The target is a sigma-70 family RNA polymerase sigma factor from Actinomycetes.

Target sequence: MESPDELTRLALAARDGRDPWAVEDFVRAVQGDVWRLCAHLGDADRADDLAQDCFVRVLRSLRSFRGDAPVRPWLFTIVRRVVADDIRARQRRRREPVAPAAAV

Starting antibody Fv, each chain numbered sequentially: VH: QVQLVQSGAEVKKPGASVKVSCKASGYSFIIHNINWVRQAPGQGLEWMGNIDPLDGDTNYNEKFKNRVTMTRDTSTSTVYMELSSLRSEDTAVYYCARQRATPLDYWGQGTLVTVSS VL: DIVMTQSPDSLAVSLGERATINCKSSQSLFDSRIQKILLTWYQQKPGQPPKLLIYWASTRASGVPDRFSGSGSGTDFTLTISSLQAEDVAVYYCQNDNPSSSTFGGGTKVEIK

Predicted structure:
């Protein structure tokens, strides 16, 4: 039986709220990869906004992360969903001059 | 480098409202609470409340709970504090401050709100 | 609400001498979830926002000189300036920094004798 990798342990610590540094350390550990994936799946002009939206979703979803598998695949599933939702919302907004629907 | 830049000084009449902004930069906005602390002239510090930028959840000092509203806009990394039904004793410098873990590690420059007839 | 009581209200200390500021809370500030004491000290100079000095009762914030130290547990806390410098003239505040309900002490003004 293997121990969870360091990133997965950090995600669990962030979920549980017992390590006051864990959320910041988790975000710092993955923010580069999240940004690069947002730029790849979307575009570089949107990558900062997309990455912020990803971290909103990720941090809200941490309370249901079970930790029985590595956190990185779980994280990237969320990133892909956020970018797909943004693409759909932008296509809709192209016809209407409104604030972005992208948050949540 | 972490910065919290607040909106400018305000002069208000009793009964009015004031909304002070605090624009954050240099860090991941959504992972640190923002607290509001005021200081009347010649007086000590008074905690007003805080907001979690992730979901907009707030904690208010009981003294202000019916007059204060804190909100945020994640797209501009900005927190707002609105205080309504202003009185002369609300004359103070209003600070926003970033919470890292538990302490307030970075503070805005302060916004003077003067309430006078 | 937790009441935070500072003493003295003001303190005059000769350059190079020890300054001692006390802070008492009406109940324990220990947070069992994170295993830390939620007691923080700030320094405020005229016309400036407060500056973080000490958190979790005894942890010095980044860039704070070694002459500042915090101690205490339970409900009784102390900020010590081991060798007062001219730039240490300020008002010092303790805080219960519980994120659900926070309170500041009344402040202690430190002056040079």
């Amino acid at each position: 039986m293997e121990s969870p990798d360091e990133l997965t342990r950090l995600a669990l610590a962030a979920r549980d709220g017992r390590d006051p540094w864990a959320v910041e350390d988790f975000v710092r550990a993955v923010q580069g990869d999240v940004w690069r994936l947002c730029a790849h799946l979307g575009d570089a002009d949107r990558a900062d906004d997309l990455a912020q939206d990803c971290f909103v979703r990720v941090l809200r979803s941490l309370r249901s992360f079970r930790g029985d598998a590595p956190v990185r695949p779980w994280l990237f599933t969320i990133v892909r969903r956020v970018v797909a939702d943004d693409i759909r919302a932008r296509q809709r907004r192209r016809r209407e001059p409104v604030a972005p629907a992208a948050a949540v | 480098q972490v910065q919290l830049v607040q909106s400018g000084a305000e002069v208000k009449k009793p009964g009015a409202s004031v909304k002070v902004s605090c624009k954050a930069s240099g860090y991941s906005f959504i992972i640190h609470n923002i607290n509001w602390v005021r200081q009347a002239p010649g007086q000590g510090l008074e905690w007003m409340g805080n907001i979690d930028p992730l979901d907009g959840d707030t904690n208010y000092n009981e003294k202000f709970k019916n007059r204060v509203t804190m909100t945020r806009d994640t797209s501009t990394s900005t927190v707002y504090m609105e205080l309504s039904s202003l009185r002369s004793e609300d004359t103070a410098v209003y600070y926003c401050a970033r919470q890292r873990a538990t302490p307030l590690d970075y503070w805005g420059q302060g916004t003077l709100v003067t309430v006078s007839s | 609400d937790i009441v935070m009581t500072q003493s003295p209200d003001s303190l005059a200390v000769s350059l190079g001498e020890r300054a001692t500021i006390n802070c008492k809370s009406s109940q324990s500030l220990f947070d069992s979830r994170i295993q830390k004491i939620l007691l923080t000290w700030y320094q405020q100079k005229p016309g400036q926002p407060p500056k973080l000095l000490i958190y979790w009762a005894s942890t010095r914030a980044s860039g704070v000189p070694d002459r500042f130290s915090g101690s205490g547990s339970g409900t009784d806390f102390t900020l010590t300036i081991s060798s007062l410098q001219a730039e240490d003239v300020a008002v010092y505040y303790c805080q219960n920094d519980n994120p659900s309900s926070s309170t500041f002490g009344g402040g202690t003004k430190v002056e040079i004798k």

All structures and outcomes here are computed predictions, and none has been checked by experiment.

## Mutant 1

Problem: In CDR-H3, VH Ala101 rests against target Pro20 and Trp21, while VH Thr102 makes no lasting contact. What do VH p.Ala101Val and p.Thr102Tyr do?

Solution: They are predicted to diminish binding sharply, so the starting design remains the parent. No reliable pose emerges, but the added bulk may crowd the loop.

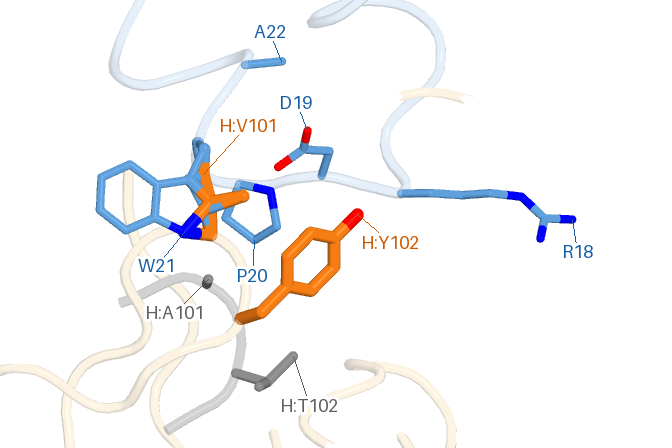
VH p.Ala101Val and p.Thr102Tyr near target Pro20 and Trp21, with old side chains gray, new ones orange and target residues blue. In every panel, a dashed line is a polar contact in that particular model; the discussion ignores those that don't recur across predictions.

## Mutant 2

Problem: VH Arg100 lies against target Trp21 and forms a salt bridge with Glu24, near the like-charged Arg28. VL Arg33 touches target Gly17 and Arg18, hydrogen-bonding to the Gly17 backbone. Can VH p.Arg100Lys and VL p.Arg33Tyr substitute?

Solution: The mutant comes out far behind in the prediction and is dropped. Its placement is uncertain. Lysine keeps the charge, but neither replacement has arginine's flat, hydrogen-bonding guanidinium group.

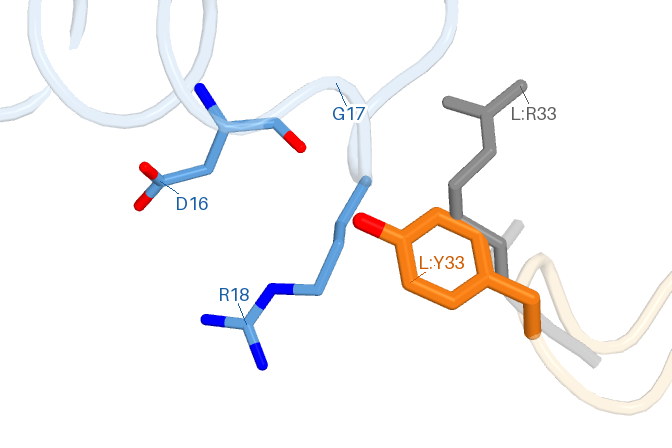
VL p.Arg33Tyr near target Asp16, Gly17 and Arg18, overlaid on the parent's pose.

## Mutant 3

Problem: VH Ile31 contacts target Val23 and Glu24, and VH Arg100 pairs with that same glutamate. What follows from VH p.Ile31Val and p.Arg100Tyr?

Solution: The pair is predicted to be very harmful, and the parent stays. Without a dependable pose, we can only suspect the shorter side chain and the lost charge.

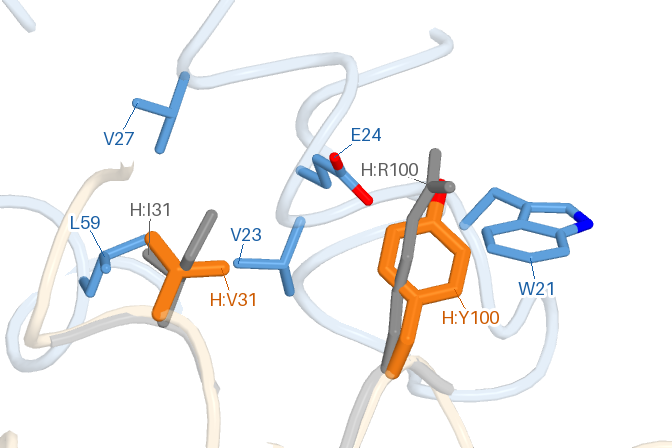
VH p.Ile31Val and p.Arg100Tyr near target Trp21, Val23 and Glu24, overlaid on the parent's pose.

## Mutant 4

Problem: VH Ser28 grazes target Val27 and Gln31, and VL Arg33 bonds to the target Gly17 backbone. How do VH p.Ser28Gly and VL p.Arg33Pro fare?

Solution: They fall far behind in the prediction and are discarded. The complex is unresolved; glycine may loosen CDR-H1, and proline cannot donate a hydrogen bond.

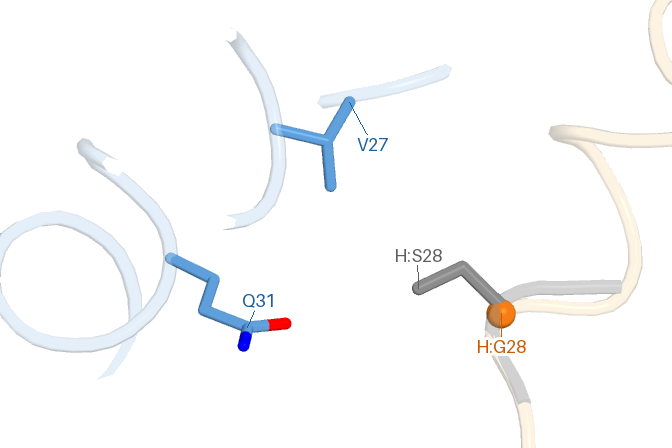
VH p.Ser28Gly near target Val27 and Gln31, overlaid on the parent's pose.

## Mutant 5

Problem: VH Leu54 nestles against target Val56, Leu59 and Arg60, its backbone bonding to Arg60. VH Arg100 meets target Trp21 and Glu24. What about VH p.Leu54Phe with p.Arg100Asn?

Solution: This combination is predicted to diminish binding greatly and is set aside. No trustworthy pose results. Asparagine cannot form the salt bridge, and phenylalanine may fit poorly.

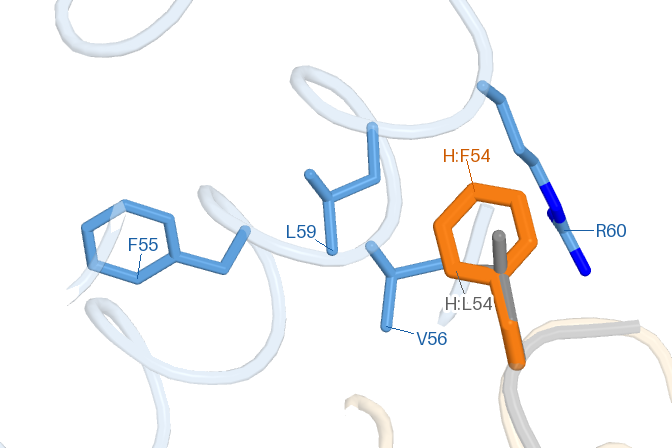
VH p.Leu54Phe near target Val56, Leu59 and Arg60, overlaid on the parent's pose.

## Mutant 6

Problem: VH His32, VH Asp55 and VL Tyr55 brush target Glu24, Arg60 and Trp21, respectively, and VH Arg100 bridges to Glu24. What happens with VH p.His32Phe, p.Asp55Ile and p.Arg100Asn plus VL p.Tyr55Arg?

Solution: The set is predicted to be very harmful, leaving the parent in place. Docking is uncertain, perhaps because charges complementing target Glu24 and Arg60 both disappear.

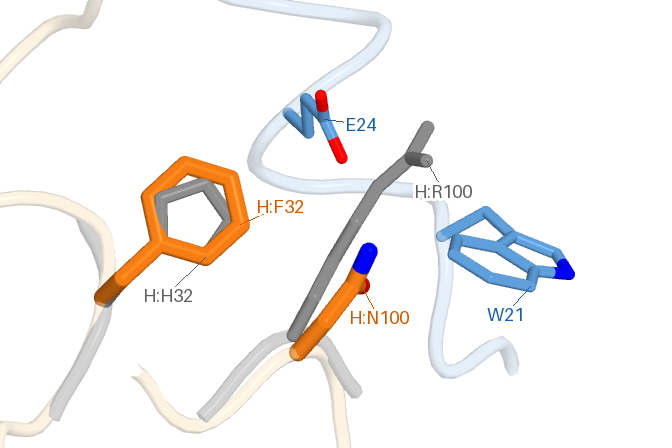
VH p.Arg100Asn and p.His32Phe near target Trp21 and Glu24, overlaid on the parent's pose.

## Mutant 7

Problem: In CDR-L1, VL Arg33 meets target Gly17 and Arg18, and VL Ile34 covers target Pro20. How does this loop take VL p.Arg33Tyr and p.Ile34Trp?

Solution: The prediction puts the mutant far behind, and it is dropped. No clear pose is found; adjacent aromatic rings may be too bulky here.

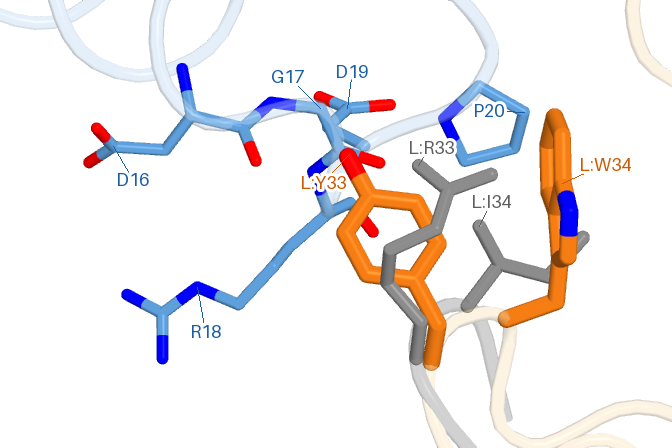
VL p.Arg33Tyr and p.Ile34Trp beside target Asp16 to Pro20, overlaid on the parent's pose.

## Mutant 8

Problem: VH Ile30 and Leu54 share a target patch of Phe55, Val56 and Leu59. VH Asp55 skims target Arg60, and VL Arg33 bonds to target Gly17. What comes of VH p.Ile30Leu, p.Leu54Asn and p.Asp55Asn with VL p.Arg33Lys?

Solution: Together they are predicted to diminish binding severely, so the parent stands. The pose is unreliable, though a polar asparagine at VH 54 plausibly suits that greasy patch badly.

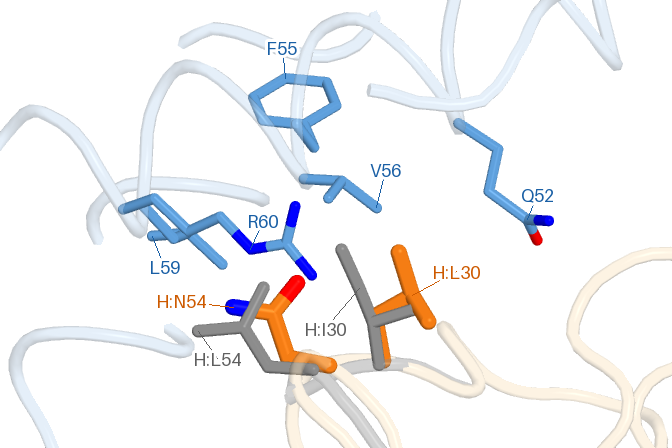
VH p.Ile30Leu and p.Leu54Asn near target Phe55, Val56 and Leu59, overlaid on the parent's pose.

## Mutant 9

Problem: VH Ser28 just reaches target Val27 and Gln31, while VH Leu54 sits on target Val56, Leu59 and Arg60. What do VH p.Ser28Pro and p.Leu54Phe bring?

Solution: They are predicted to be very harmful and are not kept. With no settled pose, either a constrained CDR-H1 or the larger ring could be responsible.

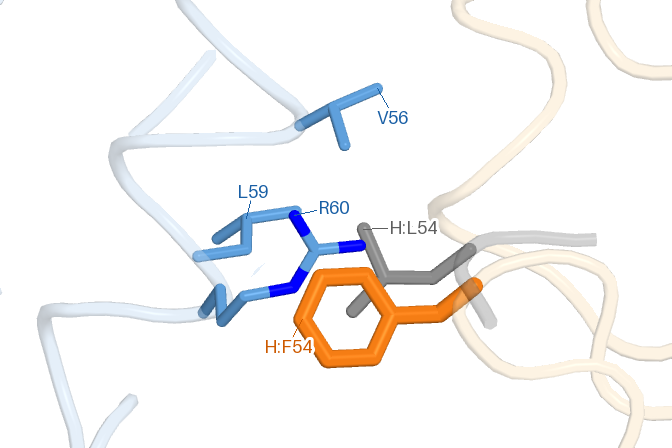
VH p.Leu54Phe beside target Val56, Leu59 and Arg60.

## Mutant 10

Problem: VH Leu54 contacts target Val56, Leu59 and Arg60, and VL Ile34 contacts target Pro20. VL Ser32 and Leu38 have no regular partner. What results from VH p.Leu54Phe with VL p.Ser32Pro, p.Ile34Thr and p.Leu38Pro?

Solution: This mutant comes out far behind in the prediction and is discarded. It has no convincing pose; the prolines might distort CDR-L1.

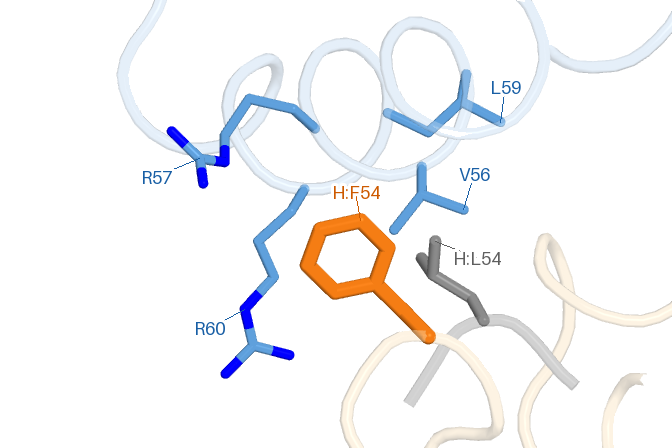
VH p.Leu54Phe beside target Val56, Arg57, Leu59 and Arg60.

## Mutant 11

Problem: VH Ser28 grazes target Val27 and Gln31, and VH Asp55 grazes target Arg60. VL Arg33 and Ile34 hold target Gly17, Arg18 and Pro20. What do VH p.Ser28Leu and p.Asp55Glu with VL p.Arg33Lys and p.Ile34Thr do?

Solution: They are predicted to boost binding, and this mutant becomes the parent. VH Leu28 lies against target Val27 and Phe55, while the longer VH Glu55 forms a salt bridge with target Arg60. VL Lys33 and Thr34 only skim target Arg18, but VL Tyr55 settles onto target Trp21. The added hydrophobic contact and charge pairing probably outweigh the CDR-L1 losses, although no change is tested alone.

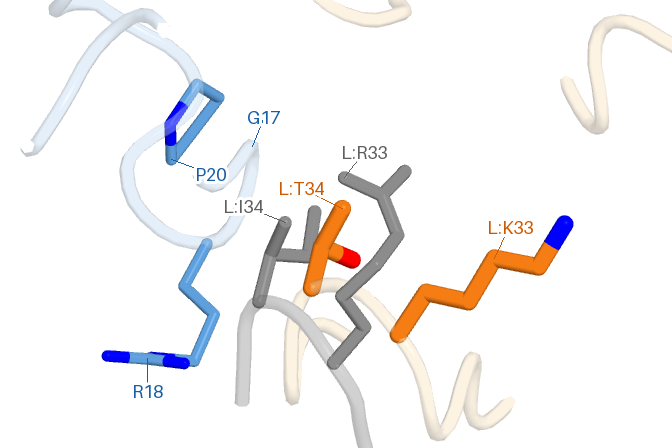
VL p.Arg33Lys and p.Ile34Thr near target Gly17, Arg18 and Pro20.

## Mutant 12

Problem: VH Leu28 touches target Val27 and Phe55, VH Glu55 and Arg100 pair with target Arg60 and Glu24, and VH Ala101 meets target Pro20 and Trp21. What about VH p.Leu28Gly, p.Glu55Asp, p.Arg100Ser and p.Ala101Pro?

Solution: The set is predicted to be very harmful, so mutant 11 remains the parent. No firm pose emerges. Shortening VH 28, 55 and 100 probably strips away several anchors at once.

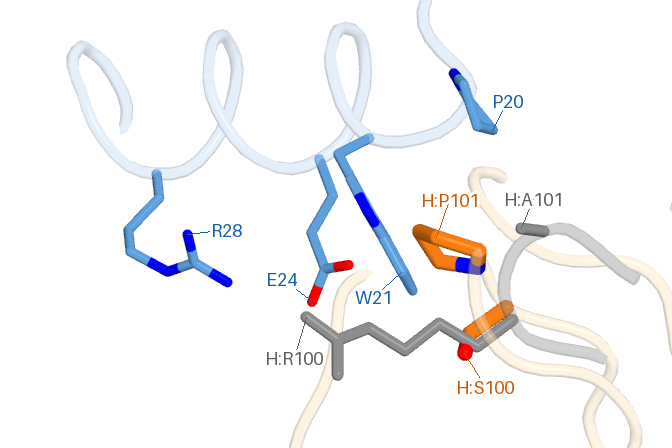
VH p.Ala101Pro and p.Arg100Ser near target Pro20, Trp21 and Glu24, overlaid on the parent's pose.

## Mutant 13

Problem: VH Ala101 rests on target Pro20 and Trp21, and VL Lys33 scarcely reaches target Arg18. How do VH p.Ala101Pro and VL p.Lys33Arg fare?

Solution: The mutant comes out ahead in the prediction and is the new parent. VH Pro101 keeps alanine's contacts, and VL Arg33 hydrogen-bonds to the backbone of target Asp16 and Gly17. VL Thr34 picks up target Pro20, while VL Tyr55 eases off target Trp21. Arginine's extra bonding, a stiffer CDR-H3 or both may explain the gain. Proline at VH 101 is evidently tolerated, which points to the other changes in mutant 12.

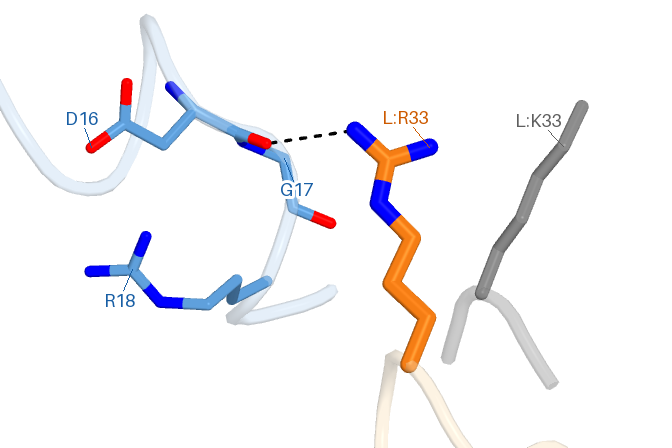
VL p.Lys33Arg beside target Asp16, Gly17 and Arg18.

## Mutant 14

Problem: Neither VH Gln99 in CDR-H3 nor VL Asp97 in CDR-L3 consistently touches the target. Do VH p.Gln99Glu and VL p.Asp97Ser matter?

Solution: They are predicted to be helpful, and both pass into the next parent. Neither new residue makes steady contact. VH Pro101 trades packing against target Trp21 for a backbone hydrogen bond to it, and VL Tyr55 returns to that ring. VH Arg100 loses packing against target Glu24 but keeps the salt bridge. The contacts do not clearly explain the gain, which may be indirect.

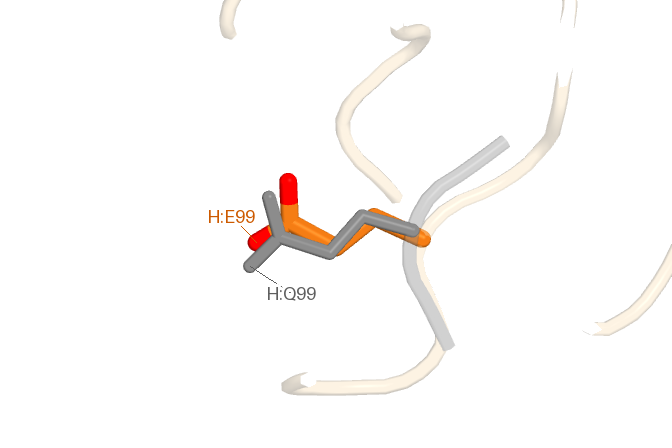
VH p.Gln99Glu, with no target residue near enough to be drawn.

## Mutant 15

Problem: VH Arg100 engages target Trp21 and Glu24, and the VH Pro101 backbone bonds to Trp21. What follows from VH p.Arg100Gly and p.Pro101Phe?

Solution: They are predicted to diminish binding sharply, so mutant 14 stays the parent. The antibody shifts. VH Gly100 only brushes target Pro20 and Trp21, while VH Phe101 lies on target Gly17 and Pro20, bonding backbone to backbone with the latter. VH Arg98 takes over the salt bridge, but VH Leu54 loses its bond to target Arg60. The new contacts apparently cannot compensate for the old.

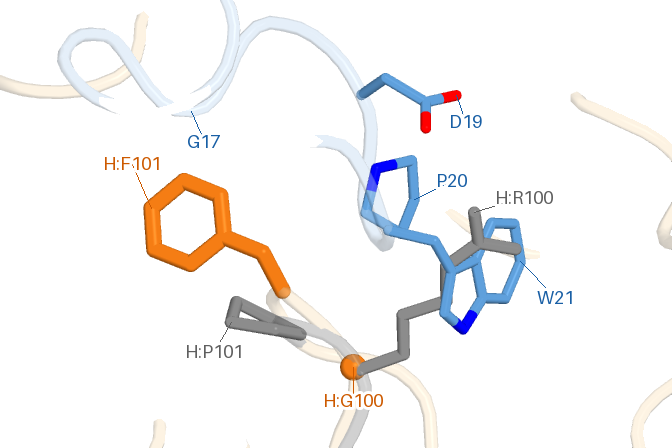
VH p.Pro101Phe and p.Arg100Gly near target Gly17, Pro20 and Trp21, with the parent overlaid on the new pose.

## Mutant 16

Problem: VH Ile30 sits on target Phe55, Val56 and Leu59. VH Leu54 touches target Val56 and Arg60, its backbone bonding to Arg60. How does this patch receive VH p.Ile30Phe and p.Leu54Phe?

Solution: The pair lands far behind in the prediction and is dropped. VH Phe30 additionally reaches target Gln52, and VH Phe54 reaches target Leu59. Yet the backbone bond to target Arg60 disappears, as does the packing of VH Glu55 against it. The rings probably push CDR-H2 out of place, so touching more residues need not mean fitting better.

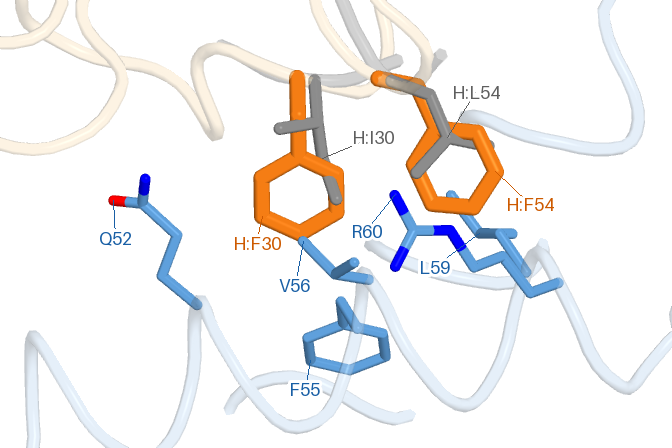
VH p.Ile30Phe and p.Leu54Phe against target Gln52, Phe55, Val56, Leu59 and Arg60.

## Mutant 17

Problem: VH Leu28 covers target Val27 and Phe55, and VH Arg100 joins target Trp21 and Glu24. What do VH p.Leu28His and p.Arg100Val do?

Solution: They are predicted to be very harmful, and the parent is retained. The pose is doubtful, but histidine is more polar than leucine, and valine cannot pair with a glutamate.

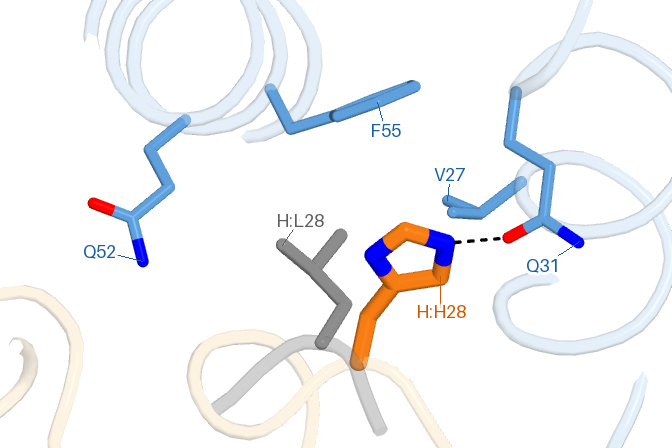
VH p.Leu28His near target Val27, Gln31, Gln52 and Phe55.

## Mutant 18

Problem: VH Phe29 has no stable target contact, while VH Ile30 meets target Phe55, Val56 and Leu59. VL Tyr55 and Trp56 lie against target Trp21, and Trp56 also touches Pro20. What comes of VH p.Phe29Pro and p.Ile30Tyr with VL p.Tyr55Arg and p.Trp56Arg?

Solution: The set is predicted to diminish binding greatly and is not kept. No credible pose forms. Proline may deform CDR-H1, and the arginines remove the aromatic partners of target Trp21.

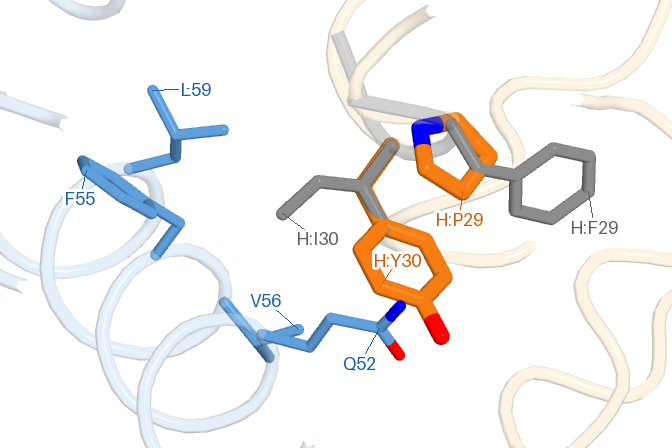
VH p.Ile30Tyr and p.Phe29Pro near target Gln52, Phe55, Val56 and Leu59.

## What the predictions favor

Mutant 14 is the best design overall, with a confidently modelled interface, and comes out far ahead of the start in the prediction. It carries VH p.Ser28Leu, p.Asp55Glu, p.Gln99Glu and p.Ala101Pro, with VL p.Ile34Thr and p.Asp97Ser.

Final sequence: VH: QVQLVQSGAEVKKPGASVKVSCKASGYLFIIHNINWVRQAPGQGLEWMGNIDPLEGDTNYNEKFKNRVTMTRDTSTSTVYMELSSLRSEDTAVYYCARERPTPLDYWGQGTLVTVSS VL: DIVMTQSPDSLAVSLGERATINCKSSQSLFDSRTQKILLTWYQQKPGQPPKLLIYWASTRASGVPDRFSGSGSGTDFTLTISSLQAEDVAVYYCQNSNPSSSTFGGGTKVEIK

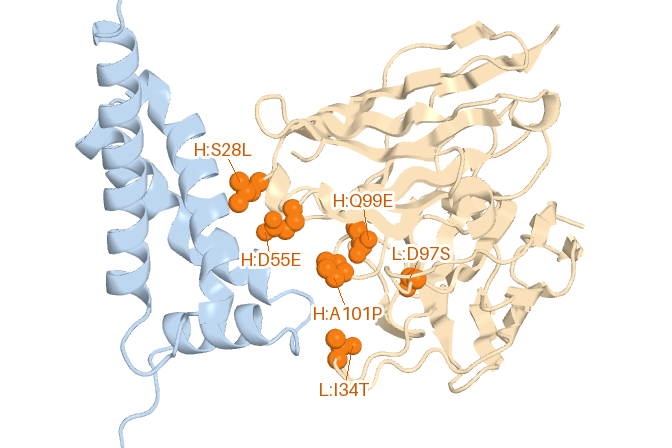
The final complex, with the target pale blue, the antibody pale orange and side chains that differ from the start as orange spheres.

On the target's helices, the predictions favor aliphatic side chains. VH Leu28, Ile30, Ile31 and Leu54 together cover target Val23, Val27, Phe55, Val56 and Leu59. Long, oppositely charged residues flank this patch: VH Glu55 for target Arg60, and VH Arg100 for target Glu24.

At the target's loop, they favor aromatic VL Tyr55 and Trp56 around Trp21, compact VH Pro101 and VL Thr34 by Trp21 and Pro20, and VL Arg33 reaching Gly17.

Because changes always come in groups, individual credit and blame remain inferences. Still, the predictions argue against replacing VH Arg100, putting aromatic rings at VH 30, 54 or 101 or at VL 33, and trading the hydrophobic contacts of VH 28 and 54 for polar ones.